The target was a glutaredoxin domain-containing protein from Bacillaceae.

Target sequence: MNILYMMDGCTRCHKAKKYLEAKGTPFTEINILEEPHTASTLMELIGEVYTPVFVTDKKILKGDEILEYEKEAT

Starting nanobody, numbered sequentially along the chain: EVQLVESGGRLVRTGGSLRLSCAASGFTDGILAMGWFRQAPGKEREVVAAIFFFNGGTWHADSVKGRFTISRDNAKNTVYLQMNSLKPEDTAVYYCAAWYHDYDTGENQRYWGQGTQVTVSS

Backbone model:
Amino acid sequence: MNILYMMDGCTRCHKAKKYLEAKGTPFTEINILEEPHTASTLMELIGEVYTPVFVTDKKILKGDEILEYEKEAT
Amino acid sequence: EVQLVESGGRLVRTGGSLRLSCAASGFTDGILAMGWFRQAPGKEREVVAAIFFFNGGTWHADSVKGRFTISRDNAKNTVYLQMNSLKPEDTAVYYCAAWYHDYDTGENQRYWGQGTQVTVSS
């Protein structure tokens, strides 16, 4: 399952979301302000509270790295 | 219930500094995060900075990174936004927000302040 950690009102998050949607990449959004405990998940995953972060079964992508993501075979 | 009161917004010149305050009152023990949003005329509201109470982590938008700093006074449930190197593009109404978890009901709630105007002149 693919997860996009984001925040409402986050401009760089909006760019990442639109890119993934345009590529047809399936994902679930988690708004870390609406679920603040997930900020601790980001600390564990990447060592900081940062959005956007895109997590797949194989990769963790941060910020503009997401804009180069290509779907991979499962 | 939580009430948020912003203060500190005013007119400043380009290159100036300003510190915004947001005091939370009421049943504040359930607050998990607080943040600053801004909205300029004709623009959508954007998140500027946030602080997560559980781990003390902070988040800042790219447009303000290195210039604005969110901080918290734990003793008063007050968050601050220190704004340095202000630009005309920073002109907006700044809103404080809090994300609250009600441990009795399990519901999450969001509270907003009334907003404080920041104007940066040439």
């Amino acid at each position: 399952m693919n997860i996009l950690y984001m925040m409402d009102g986050c401009t760089r998050c909006h760019k990442a979301k639109k890119y993934l949607e345009a590529k047809g990449t399936p994902f679930t959004e988690i708004n870390i302000l609406e679920e603040p405990h997930t900020a601790s998940t980001l600390m564990e995953l990447i060592g900081e509270v940062y959005t956007p972060v895109f997590v797949t079964d194989k990769k963790i992508l941060k910020g503009d790295e997401i804009l180069e993501y290509e779907k991979e075979a499962t | 219930e939580v009430q948020l009161v912003e203060s500190g917004g005013r007119l400043v010149r380009t290159g100036g500094s300003l510190r915004l305050s947001c005091a939370a009152s009421g049943f504040t023990d359930g607050i998990l995060a607080m943040g600053w949003f801004r909205q300029a005329p004709g623009k959508e509201r954007e998140v500027v900075a946030a602080i997560f109470f559980f781990n003390g982590g902070t988040w800042h938008a790219d447009s303000v990174k290195g210039r604005f700093t969110i901080s918290r006074d734990n003793a008063k449930n007050t968050v601050y936004l220190q704004m340095n190197s202000l630009k005309p593009e920073d002109t907006a109404v700044y809103y404080c927000a809090a994300w609250y978890h009600d441990y009795d009901t399990g519901e999450n709630q969001r509270y907003w302040g009334q907003g404080t105007q920041v104007t940066v002149s040439s």

Every structure and outcome described here came from a computed view of the interface, and none was measured in a lab.

Trial 1 made three swaps in the binder: L32I, G56D and R110K. L32 in CDR1 had rested on target P36, G56 in CDR2 had no lasting contact, and R110 in CDR3 had formed a salt bridge with target E34. What the set did, basically, was reduce predicted binding, so the starting design remained the parent sequence, the best so far and the base for the next trial. I32 still met P36, but K110 only grazed target D8 and E34, and binder W99 lost its hydrogen bond to E34. A looser hold on E34 may have been the cost, though no single swap could be blamed.

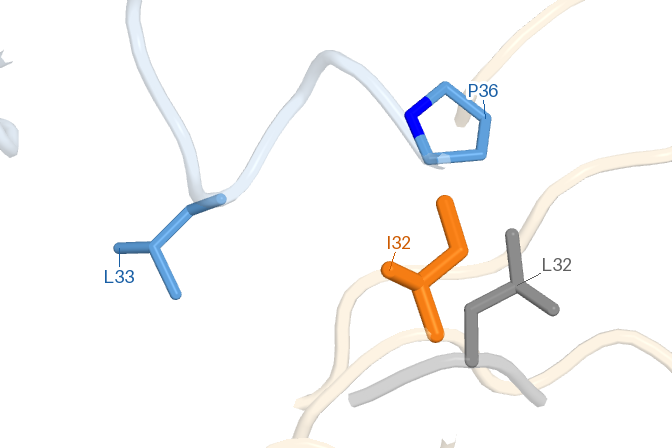
L32I beside target L33 and P36, with the old side chain in gray, the new one in orange and target residues in blue. The close-ups each come from a single predicted structure, whose polar contacts are dashed; a bond that most other predictions lack is treated as absent in the text.

Trial 2 made W99R in CDR3, where the tryptophan had lain against target L33 and E34 and hydrogen-bonded to E34. W99R improved predicted binding and entered the parent sequence. The arginine kept both neighbours, reached target P36, and held E34 by a salt bridge and a hydrogen bond to its backbone. Binder R110 also gained a salt bridge to target D8 and contact with L33. A positive charge probably suited this acidic patch.

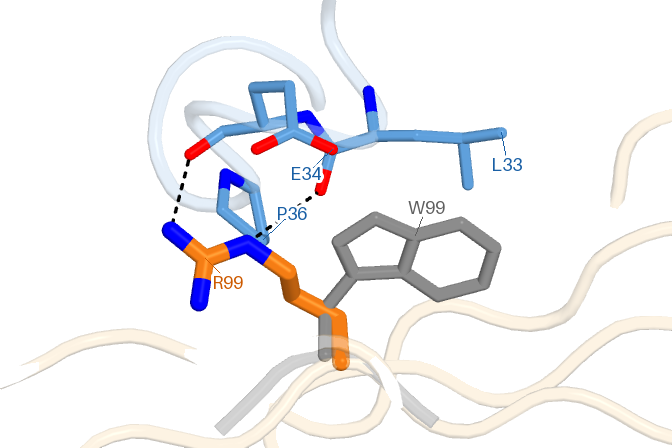
W99R with target L33, E34 and P36.

Trial 3 paired A33I in CDR1 with N55L in CDR2. A33 had only brushed target P36, while N55 had hydrogen-bonded to target S40. The modelled interface was likely far worse than that of the parent sequence, and the pair was dropped. I33 reached target L33, but binder F52 and R99 lost their contact with it, and L55 could not make the hydrogen bond. Either change could have been responsible.

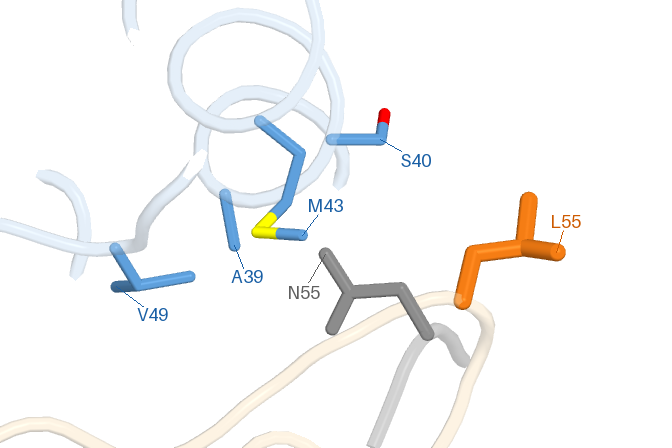
N55L with target A39, S40, M43 and V49.

Trial 4 took A33I alone, enlarging the alanine at the edge of target P36. Its effect was to cut predicted binding sharply, and it was not kept. The isoleucine settled on target L33 and P36, while binder F52 lost both and framework F37 lost L33. In this setting the larger side chain seemed to displace existing packing.

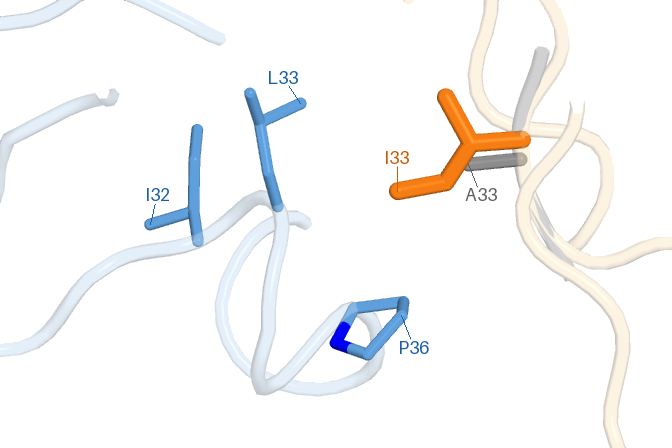
A33I with target I32, L33 and P36.

Trial 5 took N55L alone, replacing the hydrogen-bond partner of target S40. N55L greatly weakened predicted binding and was set aside. The leucine lay against target S40 and M43, but binder W59 and H60 lost their contacts with target R12, and binder R110 left target L33. Giving up the polar bond may have shifted the binder enough to loosen other parts of the interface.

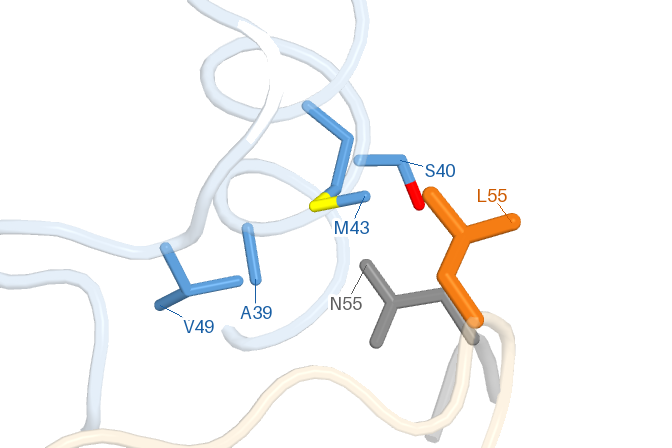
N55L near target A39, S40, M43 and V49.

Trial 6 made T58A in CDR2, at a threonine that had scarcely reached target V49. The computed interface was likely worse than that of the parent sequence, so T58 stayed. Alanine made the same marginal contact, and the contacts did not explain the decline.

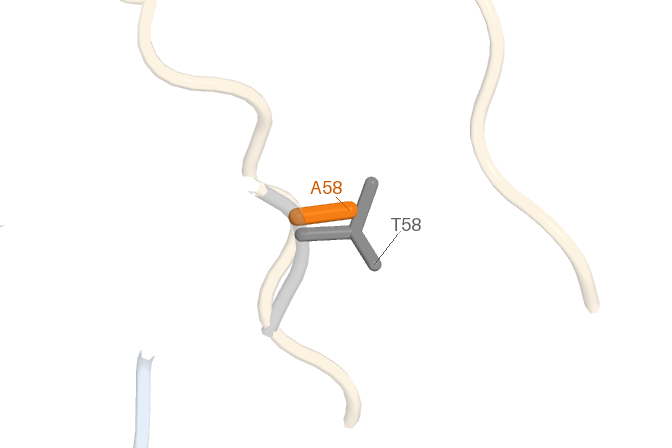
T58A, with no target residue close enough to be drawn.

Trial 7 combined A33I with R99M. A33 had skimmed target P36, and R99 had touched target L33, E34 and P36, with a salt bridge and a hydrogen bond to E34. What the pair did was boost predicted binding, and both swaps joined the parent sequence. I33 covered target L33 and P36, while M99 touched only L33. Binder F52 again lost those two residues, but binder F54 gained target A39, M43 and V49. Since A33I had been harmful alongside R99, its effect apparently depended on position 99, perhaps because methionine left it room in a shared hydrophobic patch. R99M was not tested alone.

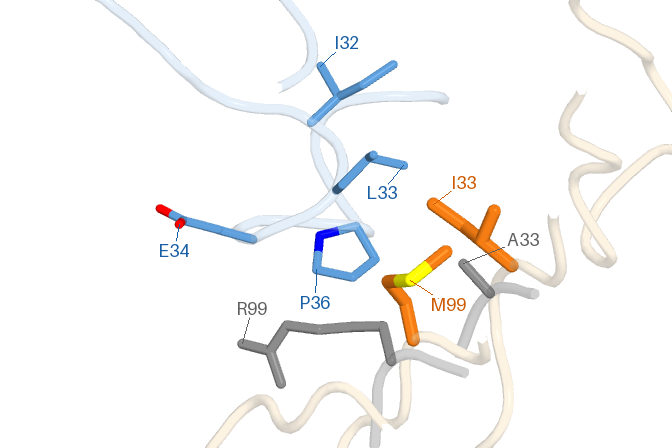
R99M and A33I with target I32, L33, E34 and P36.

Trial 8 made D29F, N55L and Q109K. Neither D29 in CDR1 nor Q109 in CDR3 had a stable target contact, and N55 by then only grazed target M43. The three swaps weakened predicted binding and were discarded. L55 lay on target A39 and S40, while binder F54 lost those residues and M43, suggesting competition for one surface. F29 and K109 found no steady partner.

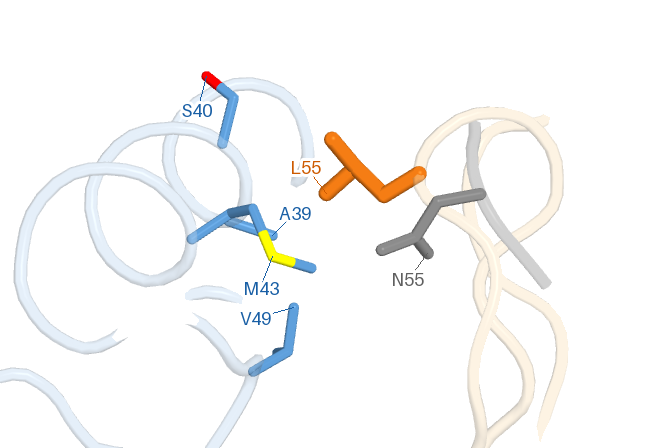
N55L beside target A39, S40, M43 and V49.

Trial 9 paired L32F with N55I. Binder L32 had sat against target P36 and H37, and N55 at the fringe of target M43. The modelled interface was likely poorer than that of the parent sequence, which stood unchanged. F32 met target E35 and P36, and I55 met target A39, S40 and V49. However, binder I33 lost P36, binder F37 lost L33 and binder F54 lost A39. Both new side chains may have gained ground at their neighbours' expense.

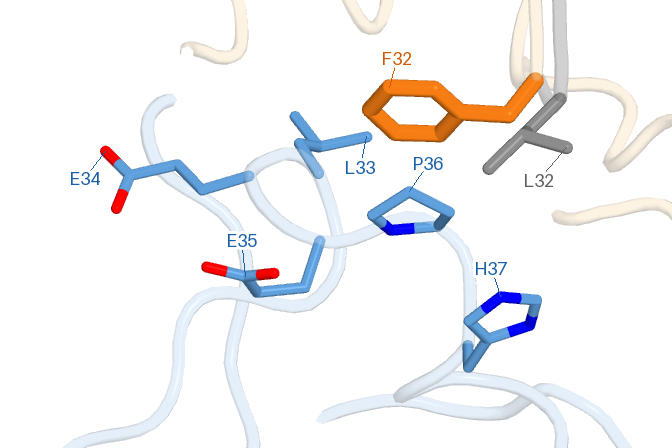
L32F with target L33, E34, E35, P36 and H37.

Trial 10 made H101N in CDR3, where the histidine had leaned on target H37. Basically, the swap reduced predicted binding, and H101 was retained. Asparagine made no lasting target contact, probably because it lacked the ring's reach and surface.

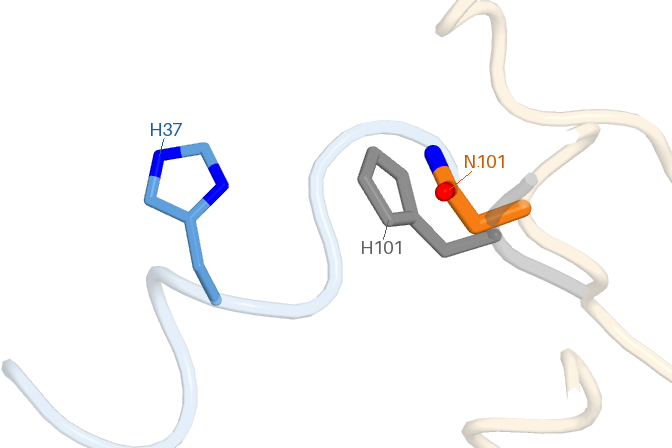
H101N with target H37.

Trial 11 made R110K alone. The arginine had formed a salt bridge with target D8 and lain against target L33. R110K weakened predicted binding severely and was rejected. Lysine instead contacted target E34 and formed a salt bridge there. Positive charge alone was apparently insufficient, and arginine's longer reach and broad, flat tip may have been needed to engage D8 and L33 together.

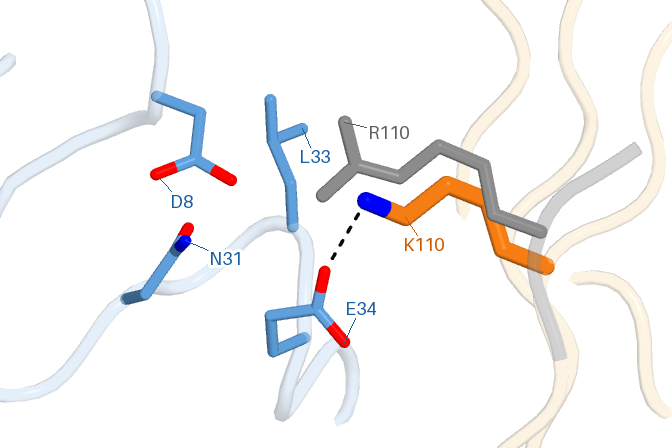
R110K with target D8, N31, L33 and E34.

Trial 12 made Y103R at a CDR3 position with no steady target contact. The computed interface was likely about equal to that of the parent sequence, which kept its tyrosine. Arginine found no partner either, consistent with a position that contributed little to the interface.

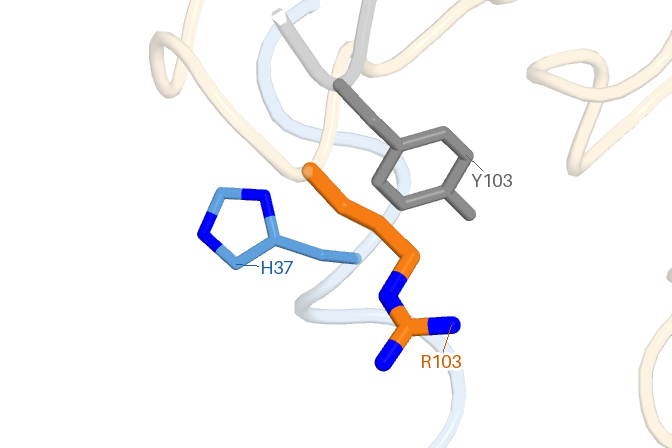
Y103R with target H37.

Trial 13 made I33F, where the binder's isoleucine had covered target L33 and P36. What I33F did was lower predicted binding by a wide margin, so I33 stayed. The ring touched the same residues and binder F52 regained them, but binder F54 moved from target M43 and V49 toward P36, and the backbone of binder H60 lost its hydrogen bond to target R12. The ring was probably too bulky to fit without reseating the binder.

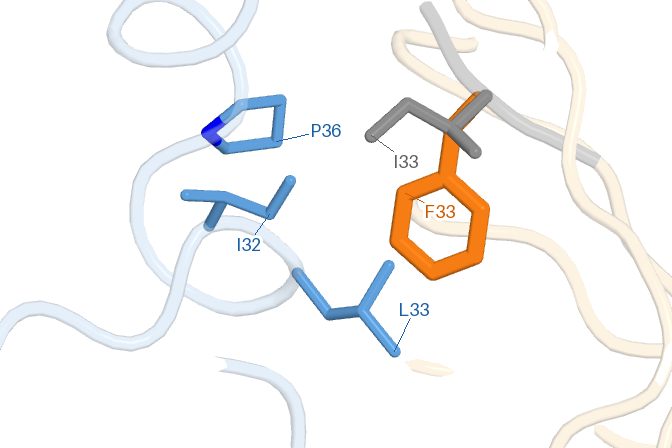
I33F with target I32, L33 and P36.

Trial 14 combined N55L and Q109K, replacing an asparagine that just reached target M43 and a glutamine with no stable contact. The pair had essentially no effect on predicted binding and was not adopted. L55 took up target A39 and S40 as binder F54 gave up both, along with M43, which looked like an even trade. Trial 8 had differed only by D29F, pointing to that swap as the earlier liability, although the contacts offered no reason.

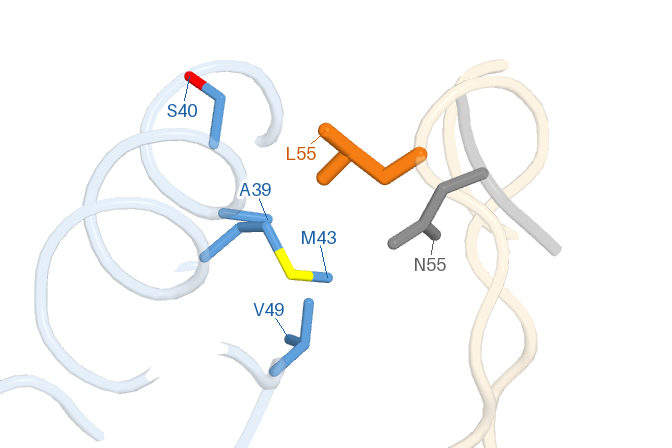
N55L alongside target A39, S40, M43 and V49.

Trial 15 made F54H, N108D and R110S. F54 in CDR2 had covered target A39, S40, M43 and V49. In CDR3, N108 had touched target P36 and hydrogen-bonded to the backbone of target E34, and R110 had held target D8 and L33. The predicted interface was likely far worse than that of the parent sequence, and none of the swaps was kept. The variant could not be placed reliably on the target, so its contacts were unknown. Reduced hydrophobic packing, a missing salt bridge and a new negative charge near E34 were all plausible causes.

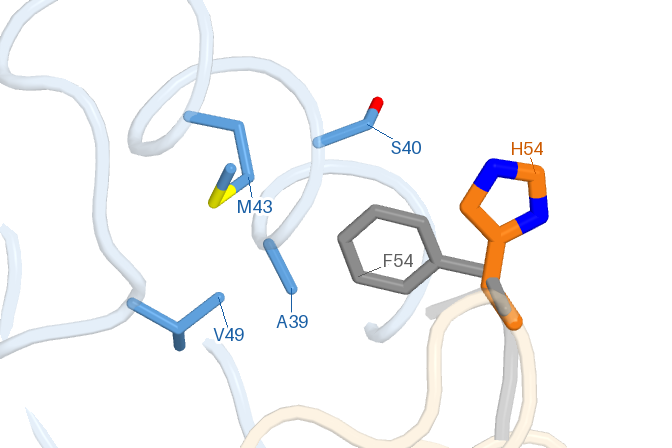
F54H, laid onto the parent sequence's pose, with target A39, S40, M43 and V49.

Trial 16 combined N55L, G56D and Q109K. Of the old residues, only N55 had touched the target, faintly, at M43. What this set did was raise predicted binding, and all three swaps passed into the parent sequence. L55 lay on target A39 and V49, D56 brushed target M43, and K109 had no steady contact. Binder F54 gained target P36 while leaving S40, M43 and V49. Only G56D separated this variant from trial 14, so it made the difference in this background. With so little direct contact, it may have acted by reshaping CDR2 once the flexible glycine was gone. It had also been in the set dropped in trial 1, so the benefit might not transfer.

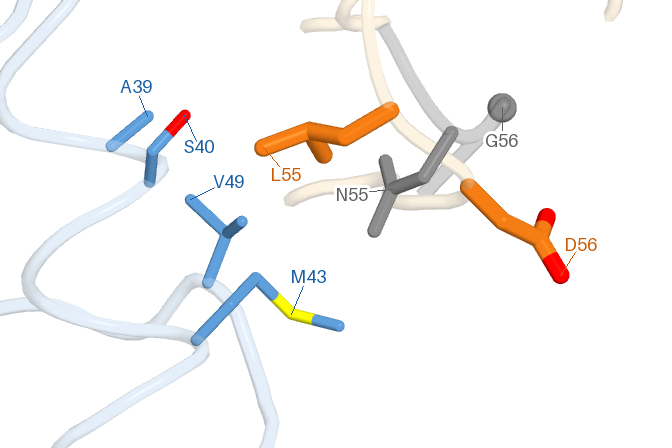
N55L and G56D with target A39, S40, M43 and V49.

Trial 17 made M99L, where methionine had rested on target L33. M99L greatly weakened predicted binding, and M99 stayed. Leucine touched both target L33 and P36, but binder R110 lost its contact with L33. A branched side chain may have fitted this crowded spot less well than flexible methionine.

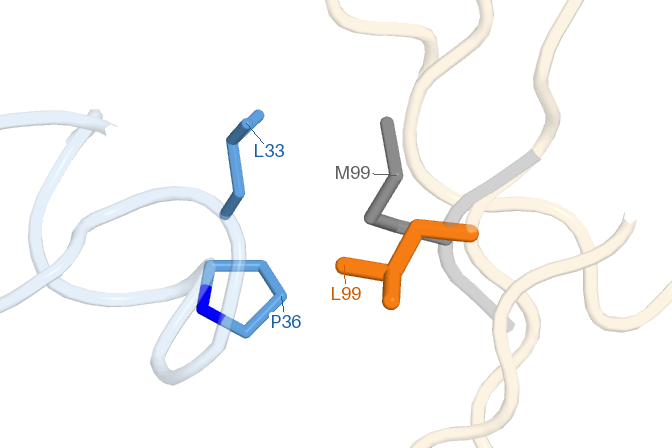
M99L with target L33 and P36.

Trial 18 paired L32D with R110Y. Binder L32 had rested on target P36, while R110 had formed salt bridges with target D8 and E34 and lain against L33. The modelled interface was likely much worse than that of the parent sequence, and both swaps were dropped. D32 still met P36, and Y110 contacted target L33 and E34 and hydrogen-bonded to their backbone, but the salt bridges were gone and binder L55 lost target V49. Losing those charge pairs or placing an acid against proline could each have contributed.

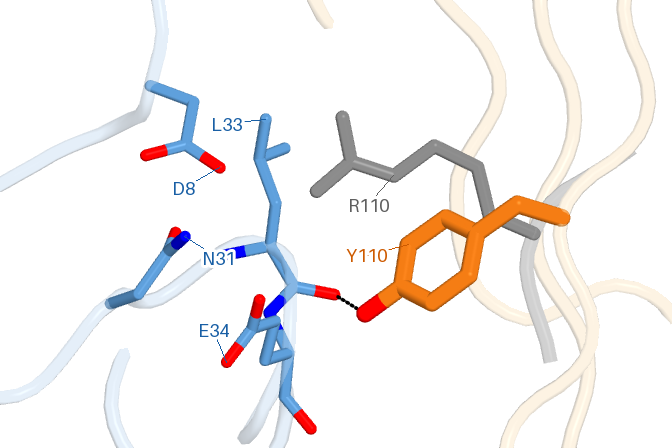
R110Y with target D8, N31, L33 and E34.

The best design overall came from trial 16. It carried A33I, N55L, G56D, W99M and Q109K relative to the start, and its interface was confidently modelled and predicted to be far better.

Final sequence: EVQLVESGGRLVRTGGSLRLSCAASGFTDGILIMGWFRQAPGKEREVVAAIFFFLDGTWHADSVKGRFTISRDNAKNTVYLQMNSLKPEDTAVYYCAAMYHDYDTGENKRYWGQGTQVTVSS

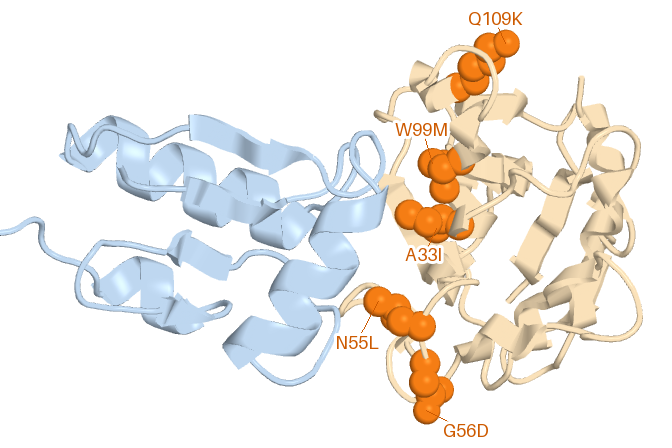
The whole final complex, with the target in pale blue, the binder in pale orange and side chains that differ from the start as orange spheres.

Taken together, the predictions favored a closely fitted hydrophobic cover over target L33 and P36, supplied by binder L32, I33, F37 and M99. Isoleucine at 33 and methionine at 99 were best treated as a pair. Beside them, the favored design used arginine at 110 to bridge target D8 and E34 and asparagine at 108 to bond to the E34 backbone, and it kept histidine at 101. In CDR2, hydrophobic F52, F54 and L55 covered target I32, P36, A39 and V49, with L55 part of a gain only when D56 accompanied it. Binder V47, W59, H60 and D62 were never varied, but they held the other side of the site: valine and tryptophan against target M7 and C10, hydrogen bonds to target G9, R12 and T51, and an acid paired with R12.

The predictions argued against replacing binder R110, even with lysine, and against phenylalanine at 33, I33 alongside R99, leucine at 99 and alanine at 58. More generally, a new hydrophobic contact often brought no predicted gain when neighbouring side chains lost theirs.